Antibody Fv design against UPF0235 protein A2Z25_00220

An arginine on a helix near the target's C-terminus stood at the centre of this site, with a second arginine one turn along and the N-terminal loop nearby. The target was UPF0235 protein A2Z25_00220 from Planctomycetota, possibly a single domain of it. All structures were computed, and each effect reported here reflects how a modelled interface was rated, not a measurement.

Target sequence: MTNLSIREDDDGVVFRAKIVPGSSGSTRICGLLDGMLKVKVSAPPERGKANQCLVKFLANELGVKKNAVSILSGKTSPVKQVQVLGMSARTLLRKLDLTEQDADE

Starting Fv: VH: DVQLQESGPGLVKPSQSLSLTCTVTGYSNVSEAEVNWIRQFPGNKLEWMGYILIGDITAYNPSLKSRISITRDTSKNQFFLQLNSVTTEDTATYYCAIGGLKTAYWGQGTLVTVSA VL: DIVLTQSPTIMSVSPGEKVTLTCSASSSVDSKLFYWYQQKPGSSPKVWIYSASKLASGVPARFSGSGSGTSYSLTISSMEAEDAASYFCLQEKGETTTFGGGTKLELK

Co-folded model of the target and the binder:
Amino acid sequence: MTNLSIREDDDGVVFRAKIVPGSSGSTRICGLLDGMLKVKVSAPPERGKANQCLVKFLANELGVKKNAVSILSGKTSPVKQVQVLGMSARTLLRKLDLTEQDADE
Amino acid sequence: DVQLQESGPGLVKPSQSLSLTCTVTGYSNVSEAEVNWIRQFPGNKLEWMGYILIGDITAYNPSLKSRISITRDTSKNQFFLQLNSVTTEDTATYYCAIGGLKTAYWGQGTLVTVSA
Amino acid sequence: DIVLTQSPTIMSVSPGEKVTLTCSASSSVDSKLFYWYQQKPGSSPKVWIYSASKLASGVPARFSGSGSGTSYSLTISSMEAEDAASYFCLQEKGETTTFGGGTKLELK
Repeated sequence: MTNLSIREDDDGVVFRAKIVPGSSGSTRICGLLDGMLKVKVSAPPERGKANQCLVKFLANELGVKKNAVSILSGKTSPVKQVQVLGMSARTLLRKLDLTEQDADE
Repeated sequence: DVQLQESGPGLVKPSQSLSLTCTVTGYSNVSEAEVNWIRQFPGNKLEWMGYILIGDITAYNPSLKSRISITRDTSKNQFFLQLNSVTTEDTATYYCAIGGLKTAYWGQGTLVTVSA
Repeated sequence: DIVLTQSPTIMSVSPGEKVTLTCSASSSVDSKLFYWYQQKPGSSPKVWIYSASKLASGVPARFSGSGSGTSYSLTISSMEAEDAASYFCLQEKGETTTFGGGTKLELK
């Protein structure tokens, strides 16, 4: 059973993401793991670089402004709580599903 | 072999409530599923009524929001539609659909007539 | 609050002719969340094209979809008898879904 842990409120949606080490290549969504969105991040391990890359990547994939995406917790952890303002849970799930299918091609 | 079956009364009097059950078989992990209710009027127009998602997250068509409720019992693979204060304009074929719109499976639909 | 407009309401086409069905949106919609559904009499609607241009499983290659923003189309390169049906466009924005009014495609 794979289940993305999502919370929806008046401001938007909150979910958990897990940063996985990337081989060479681009940042991409790798699927779901234990209620978390797995994201391969191609960024230096330096402080804040992976977080900046994650936020930029998610904003682009979800079609929102970068400032609509923020990391609420877990900034120094591979597991992060991510907020996307102005987005419904259904729209999030749709966009993640479409991104996953494109990557498998 | 995913199948959906809508069930409930085919005739409802004005001002009463319309209640329908969608029973799902053959779908993996119903608790994670999106279920939409859609109705089709005489004359073939389609109207999206609302959905229920994981965590019982719901959304409704604004035109129906004051009188619609969508709920579920995933232990029984059942999804429910309630529409209150019906009028003859609510006469339609009611469908449930499970999955995303790209891969949705639809029931056969059930006609509900609202008549005095 | 998106309105999808399909015209004409009925279109009659001879076998072998190219068919183009159109759908106009009152404001810009996300093409990745734009769909076409086919419905035959007595049956429930079926997804036919998703993400504006991708064919659902089992849809013949003579079908194609295109468009972006406020203007979308479904094309049949050569009309066949089995293609006679009603076609509905549909879009998702935020937490709502909107259908077009449909075009009934008839074989002449």

Antibody residues are labelled HC (heavy chain) or LC (light chain) and numbered sequentially along each chain, not by an antibody scheme. Unlabelled residues belong to the target. Each variant was built on and compared with the reference, the best design up to that point.

Modelling suggested that LC Asp30→Gly/LC Gly94→Ala left affinity far lower than in the starting design. LC Asp30 in CDR-L1 had formed a salt bridge with Lys95, and the backbone of LC Gly94 in CDR-L3 had hydrogen-bonded to Ser88 and Thr91. The variant could not be placed reliably on the target. Losing the charge or crowding a close backbone approach could each have been responsible.

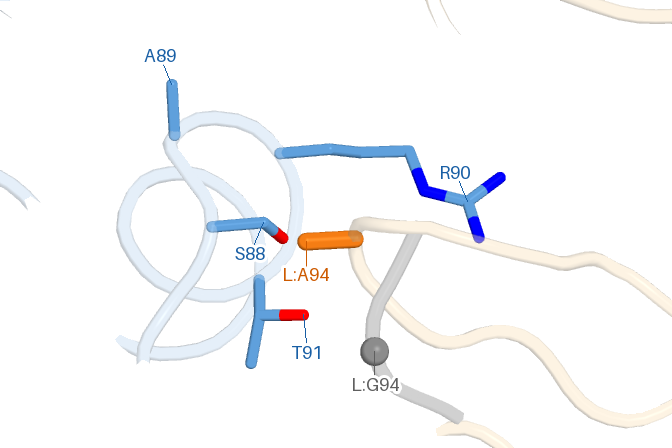
LC Gly94→Ala is overlaid on the earlier pose beside Ser88, Ala89, Arg90 and Thr91, with the old side chain gray, the new one orange and the target blue. The close-ups each come from a single predicted structure, whose polar contacts are dashed; some don't hold up in repeat predictions, and the text doesn't count them.

The predicted effect of LC Glu95→Ser was to strengthen binding. This CDR-L3 glutamate had sat close to Glu8, pairing two negative charges, whereas serine only brushed Ser88 and Arg90. With no substantial contact added, the gain probably came from relieving repulsion. This variant became the reference.

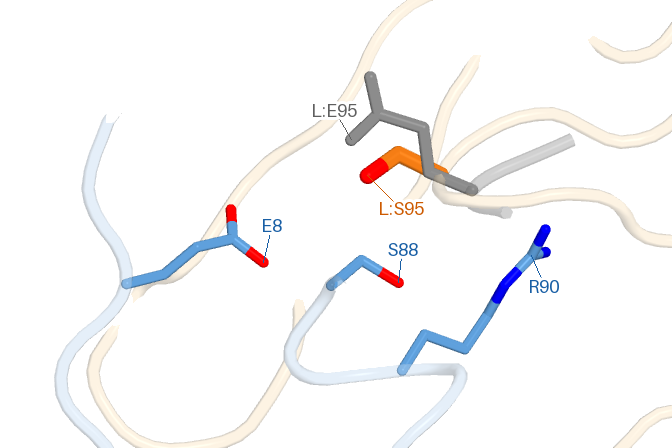
LC Glu95→Ser is shown with Glu8, Ser88 and Arg90.

Against that reference, HC Glu32→Gly/HC Gly55→Glu had a firmer modelled hold. HC Glu32 in CDR-H1 had rested against Asn3, which glycine hardly reached, while the new CDR-H2 glutamate hydrogen-bonded to Ser5 from a position that had lacked any steady contact. The pose shifted, HC Asn29 and HC Ser31 gained hydrogen bonds to Asn3, and HC Ile54 met Ile6. The pair seemed to seat the N-terminal loop better, though neither mutation could be credited alone. Both joined LC Ser95 in the new reference.

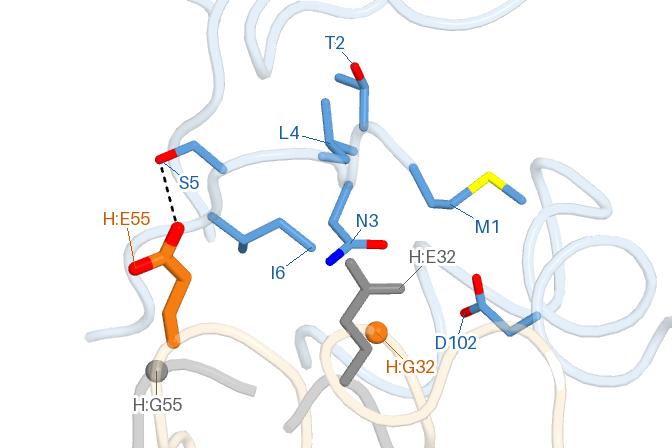
HC Glu32→Gly/HC Gly55→Glu is shown with the N-terminal residues Met1 to Ile6.

Once HC Tyr27→Asn/HC Ile57→Val was made, the predicted interaction was undermined. Neither residue at HC position 27 touched the target steadily. HC Ile57 in CDR-H2 had spanned Ile6, Glu8 and Ala89, but the shorter valine reached only Glu8, and HC Ile54 also lost Ile6. Thinner hydrophobic packing was a plausible cause, although an indirect effect on CDR-H1 remained possible.

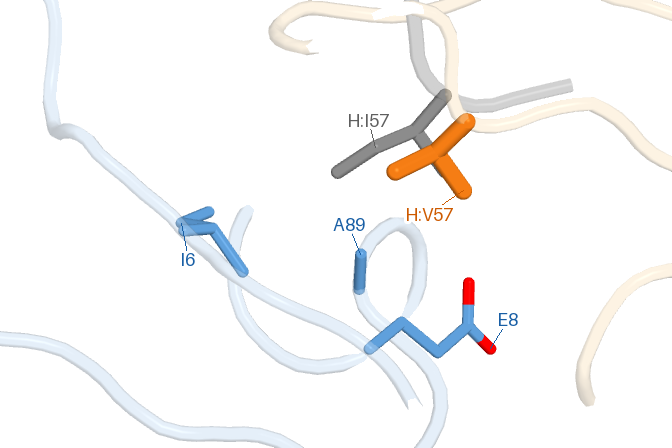
HC Ile57→Val is shown with Ile6, Glu8 and Ala89.

Under HC Ile54→Val/HC Lys102→Arg, computed binding was essentially unaffected. The CDR-H2 valine kept Asn3 but gave up Ile6, while the CDR-H3 arginine lay against Glu100, where lysine had had no steady partner. The two changes either cancelled or mattered little, and the reference stayed.

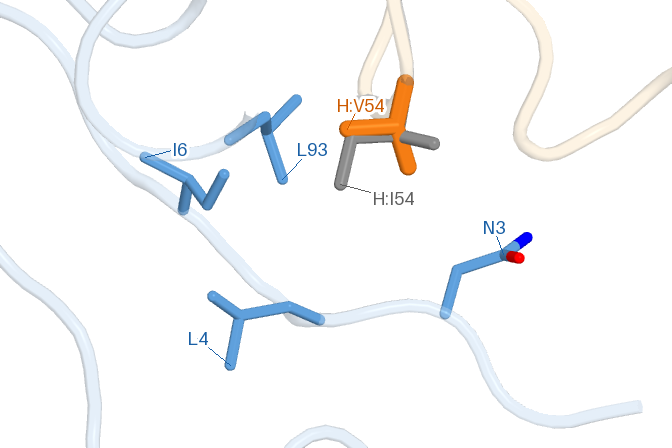
HC Ile54→Val is shown with Asn3, Leu4, Ile6 and Leu93.

In the HC Tyr51→His/LC Gly94→Pro variant, predicted recognition was far poorer. The CDR-H2 histidine kept tyrosine's packing on Arg90 and added a hydrogen bond, and HC Glu34 gained a salt bridge there. However, proline exchanged the glycine's backbone bonds to Arg90 and Thr91 for one to Ser88, and CDR-H2 lost contacts with Asn3, Ser5 and Ile6. Proline's rigid backbone and missing amide hydrogen made it a suspect, but it was not tested alone.

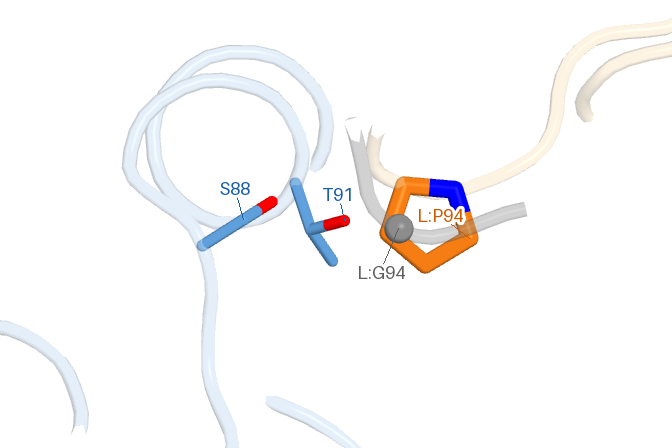
LC Gly94→Pro is shown with Ser88 and Thr91.

The model suggested that HC Leu53→Ile left affinity about where it was. Both isomers lay against Ala89 and Arg90, and HC Ile54 picked up Leu93 without evident benefit. This CDR-H2 position apparently accepted different branching at the same size.

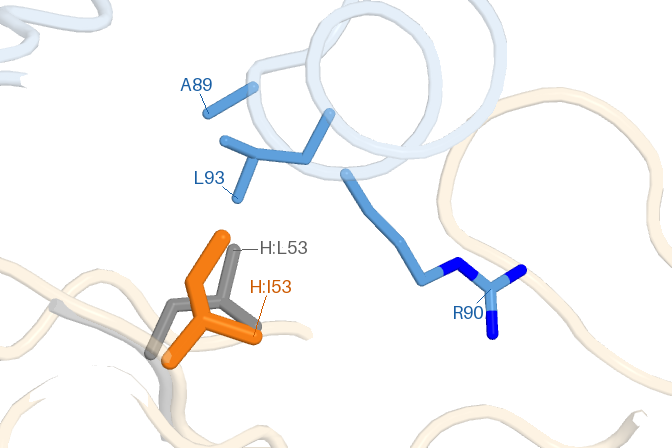
HC Leu53→Ile is shown with Ala89, Arg90 and Leu93.

HC Gly32→Leu was predicted to weaken binding. Leucine pressed on Asn3 where glycine had only grazed it, and HC Ile54 gained Leu93. Three hydrogen bonds disappeared, however: those from HC Asn29 and HC Ser31 to Asn3, and from HC Glu55 to Ser5. The space left by glycine probably let the N-terminal loop reach these polar partners.

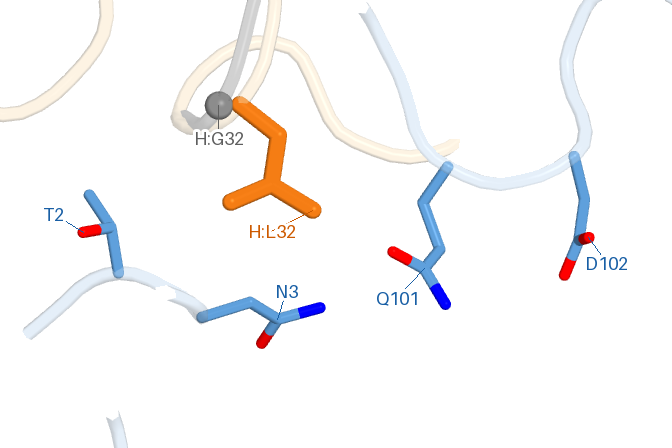
HC Gly32→Leu is shown with Thr2, Asn3, Gln101 and Asp102.

Judged against the reference, the modelled hold of HC Thr58→Gln/LC Lys93→Met was neither firmer nor looser. Before and after, the CDR-H2 position merely skimmed Glu8 and the CDR-L3 position skimmed Arg90. Such marginal contacts presumably left little to gain or lose.

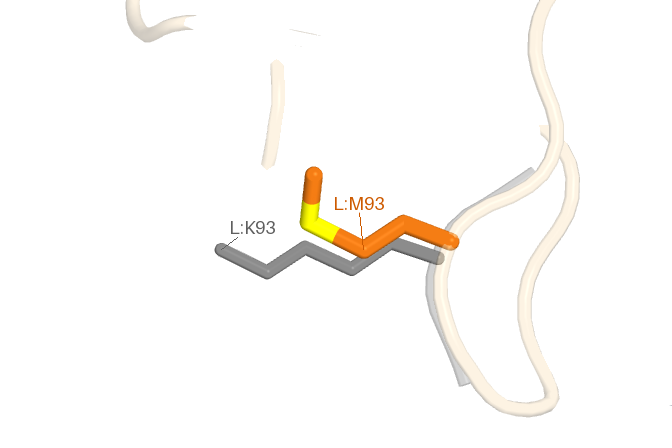
LC Lys93→Met is shown, with no target residue near enough to be drawn.

With HC Ile54→Val alone, the predicted interaction was preserved. Valine again retained Asn3 and lost Ile6. That contact therefore seemed dispensable at this position, and the arginine in the earlier pair had probably not been compensating for anything.

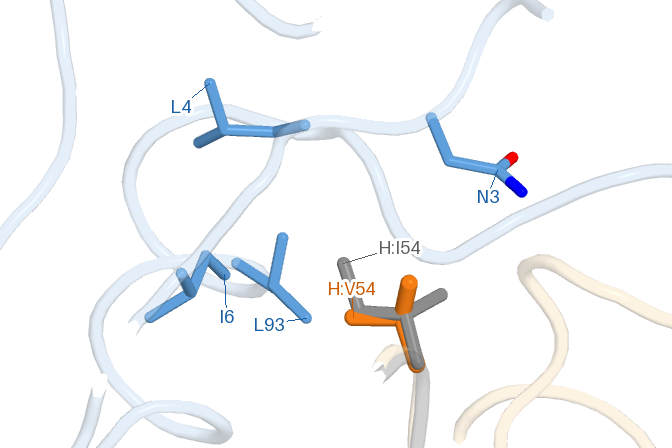
HC Ile54→Val is shown with Asn3, Leu4, Ile6 and Leu93.

Under HC Ala104→Ser, expected binding was little changed. Neither side chain at this CDR-H3 position made steady contact, so the added hydroxyl had no evident partner on the target.

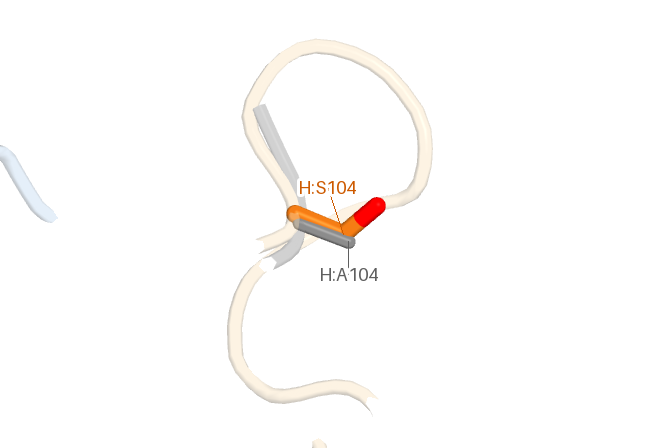
HC Ala104→Ser is shown, with no target residue within drawing range.

For HC Gly32→His/HC Gly100→Trp, modelled recognition was poorer than in the reference. HC His32 made a backbone hydrogen bond with Asn3, and the CDR-H3 tryptophan leaned on Arg94, which glycine had scarcely touched. Yet the bonds from HC Asn29 to Asn3 and HC Glu55 to Ser5 were lost, as they had been with HC Leu32. Bulk at that position was again a likely problem, though tryptophan may have contributed.

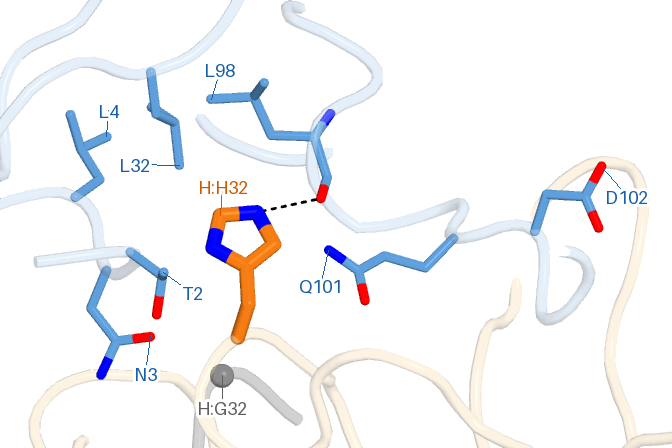
HC Gly32→His is shown with Thr2, Asn3, Leu4 and Asp102.

The model indicated that HC Leu53→Phe lowered affinity. The ring kept Ala89 and Arg90 and extended to Leu93, while HC Glu34 gained a salt bridge to Arg90. Meanwhile HC Ile54 lost Asn3, HC Glu55 lost Ser5 and HC Ile57 lost Ile6. Since isoleucine had been tolerated, the larger ring probably levered CDR-H2 away from the N-terminal loop.

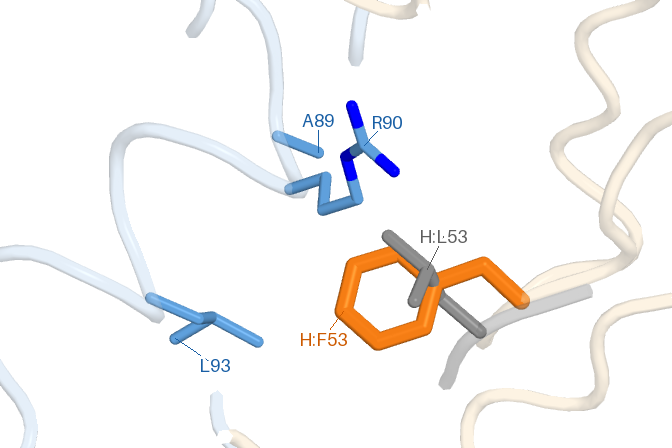
HC Leu53→Phe is shown with Ala89, Arg90 and Leu93.

HC Gly100→Lys/HC Leu101→Gln was predicted to leave binding much as it was. Lysine reached Asp97 and formed a salt bridge, while glutamine kept only a faint touch on Arg94, where leucine had also brushed Arg90. An ion pair at the edge of a site may barely repay the cost of shedding water, which could explain the lack of gain.

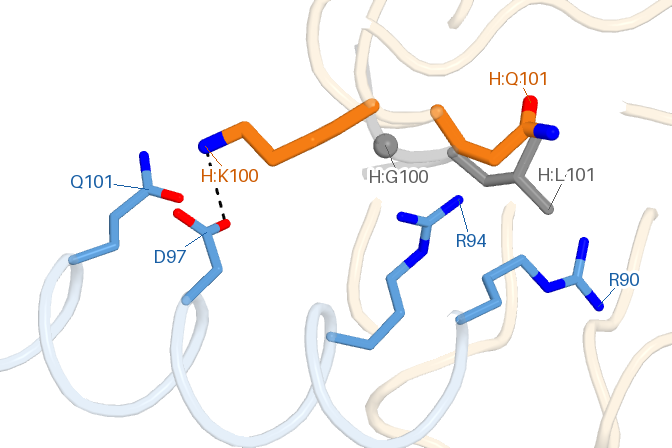
HC Gly100→Lys/HC Leu101→Gln is shown with Arg90, Arg94, Asp97 and Gln101.

The computed hold of HC Glu55→Phe/LC Ser95→Arg was about as firm as the reference's. Phenylalanine replaced the hydrogen bond to Ser5 with packing. Arginine, in place of serine's glancing contacts, formed a salt bridge with Glu8 and a hydrogen bond to the Asp9 backbone. A gain at one position might have hidden a loss at the other, and neither mutation was kept.

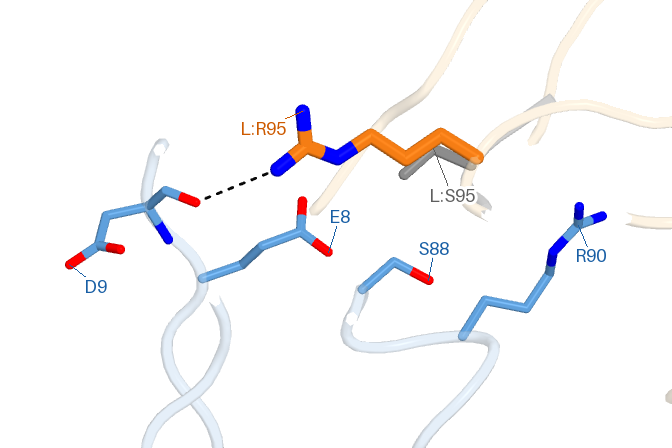
LC Ser95→Arg is shown with Glu8, Asp9, Ser88 and Arg90.

Once LC Thr97→Leu was made, the predicted interaction was severely undermined. This CDR-L3 threonine had hydrogen-bonded to Arg90, whereas leucine could only rest against it. HC Glu55 also lost Ser5, and new links from HC Glu34 to Arg90 and LC Glu92 to Thr91 did not compensate. As a single mutation, this was the clearest sign that Arg90 favored a small polar partner here.

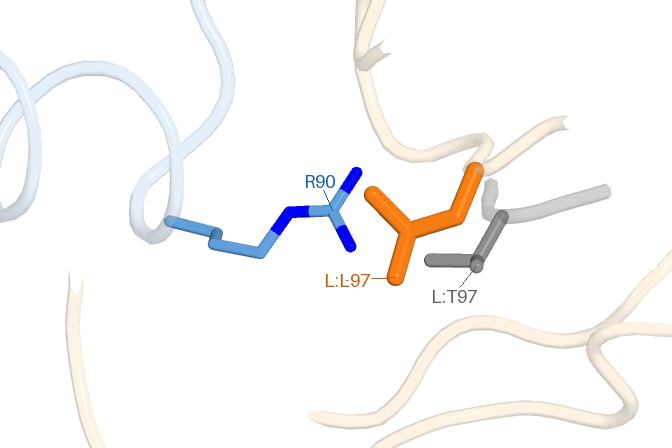
LC Thr97→Leu is shown with Arg90.

Under HC Ser31→Thr/HC Leu53→Asp, predicted binding was far worse. HC Ser31 had hydrogen-bonded to Asn3 and HC Leu53 had covered Ala89 and Arg90, but no dependable pose emerged for the variant. Putting a carboxylate into a hydrophobic contact seemed the likelier cause, since threonine retains a hydroxyl, but the two were not separated.

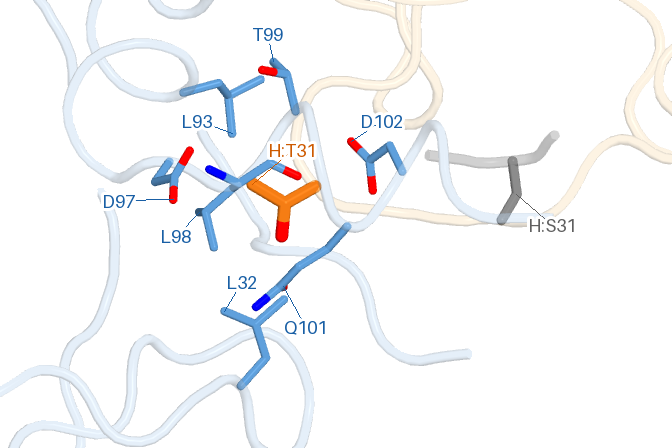
HC Ser31→Thr is overlaid on the earlier pose, with Leu93, Leu98, Gln101 and Asp102 among the residues drawn.

In the HC Gly26→Ala/HC Tyr51→Glu variant, computed recognition was much poorer. HC position 26 stayed clear of steady contact. Glutamate still lay against Arg90 and added a salt bridge, and LC Lys32 gained Leu98, but LC Gly94 lost its backbone bond to Arg90. Tyrosine's broad ring may have positioned the arginine better than a charge could, although alanine might also have disturbed CDR-H1.

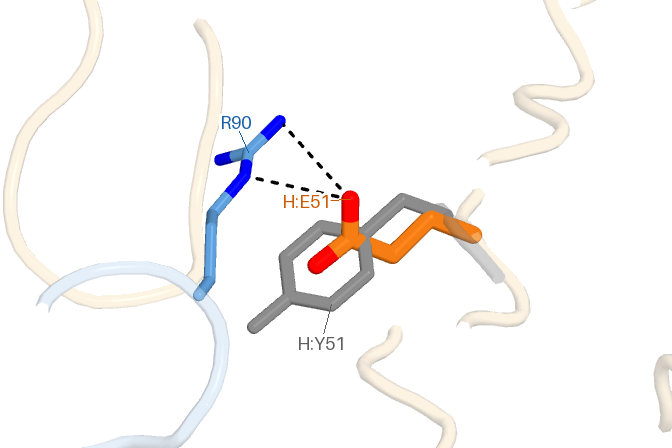
HC Tyr51→Glu is shown with Arg90.

The best design overall carried HC Glu32→Gly/HC Gly55→Glu/LC Glu95→Ser. It was predicted to bind far better than the start, with a confidently modelled interface.

Final Fv: VH: DVQLQESGPGLVKPSQSLSLTCTVTGYSNVSGAEVNWIRQFPGNKLEWMGYILIEDITAYNPSLKSRISITRDTSKNQFFLQLNSVTTEDTATYYCAIGGLKTAYWGQGTLVTVSA VL: DIVLTQSPTIMSVSPGEKVTLTCSASSSVDSKLFYWYQQKPGSSPKVWIYSASKLASGVPARFSGSGSGTSYSLTISSMEAEDAASYFCLQEKGSTTTFGGGTKLELK

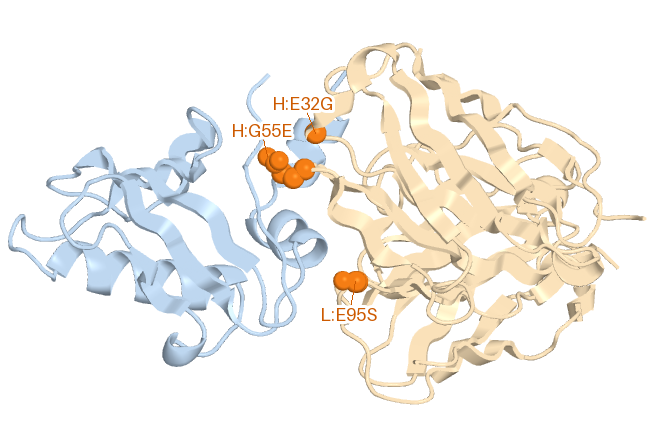
The whole final complex is shown with the target pale blue, the Fv pale orange and side chains differing from the start as orange spheres.

The predictions favored a binder that surrounded Arg90 while holding the N-terminal loop. At Arg90, that meant a hydroxyl at LC Thr97, backbone bonds from LC Gly94 and LC Thr96, the ring of HC Tyr51 and a leucine-sized aliphatic residue at HC position 53. Acids met the basic helix, with LC Glu92 pairing with Arg90 and Arg94, HC Glu34 with Arg94 and LC Asp30 with Lys95, though none was tested alone. The loop suited glycine at HC position 32, polar partners for Asn3 at HC Asn29 and HC Ser31, and the reach of HC Ile57 across Ile6 and Ala89. HC Glu55 bonded to Ser5 but was not shown to be essential.

The predictions disfavored an acid facing Glu8, bulk at HC position 32, an aromatic ring at HC position 53 and leucine at LC position 97. Every variant replacing HC Tyr51 or LC Gly94 also fared far worse, always alongside a second mutation. Extra salt bridges brought no clear predicted gain, so the favored course was to keep the hydrogen bonds around Arg90 and Asn3 intact.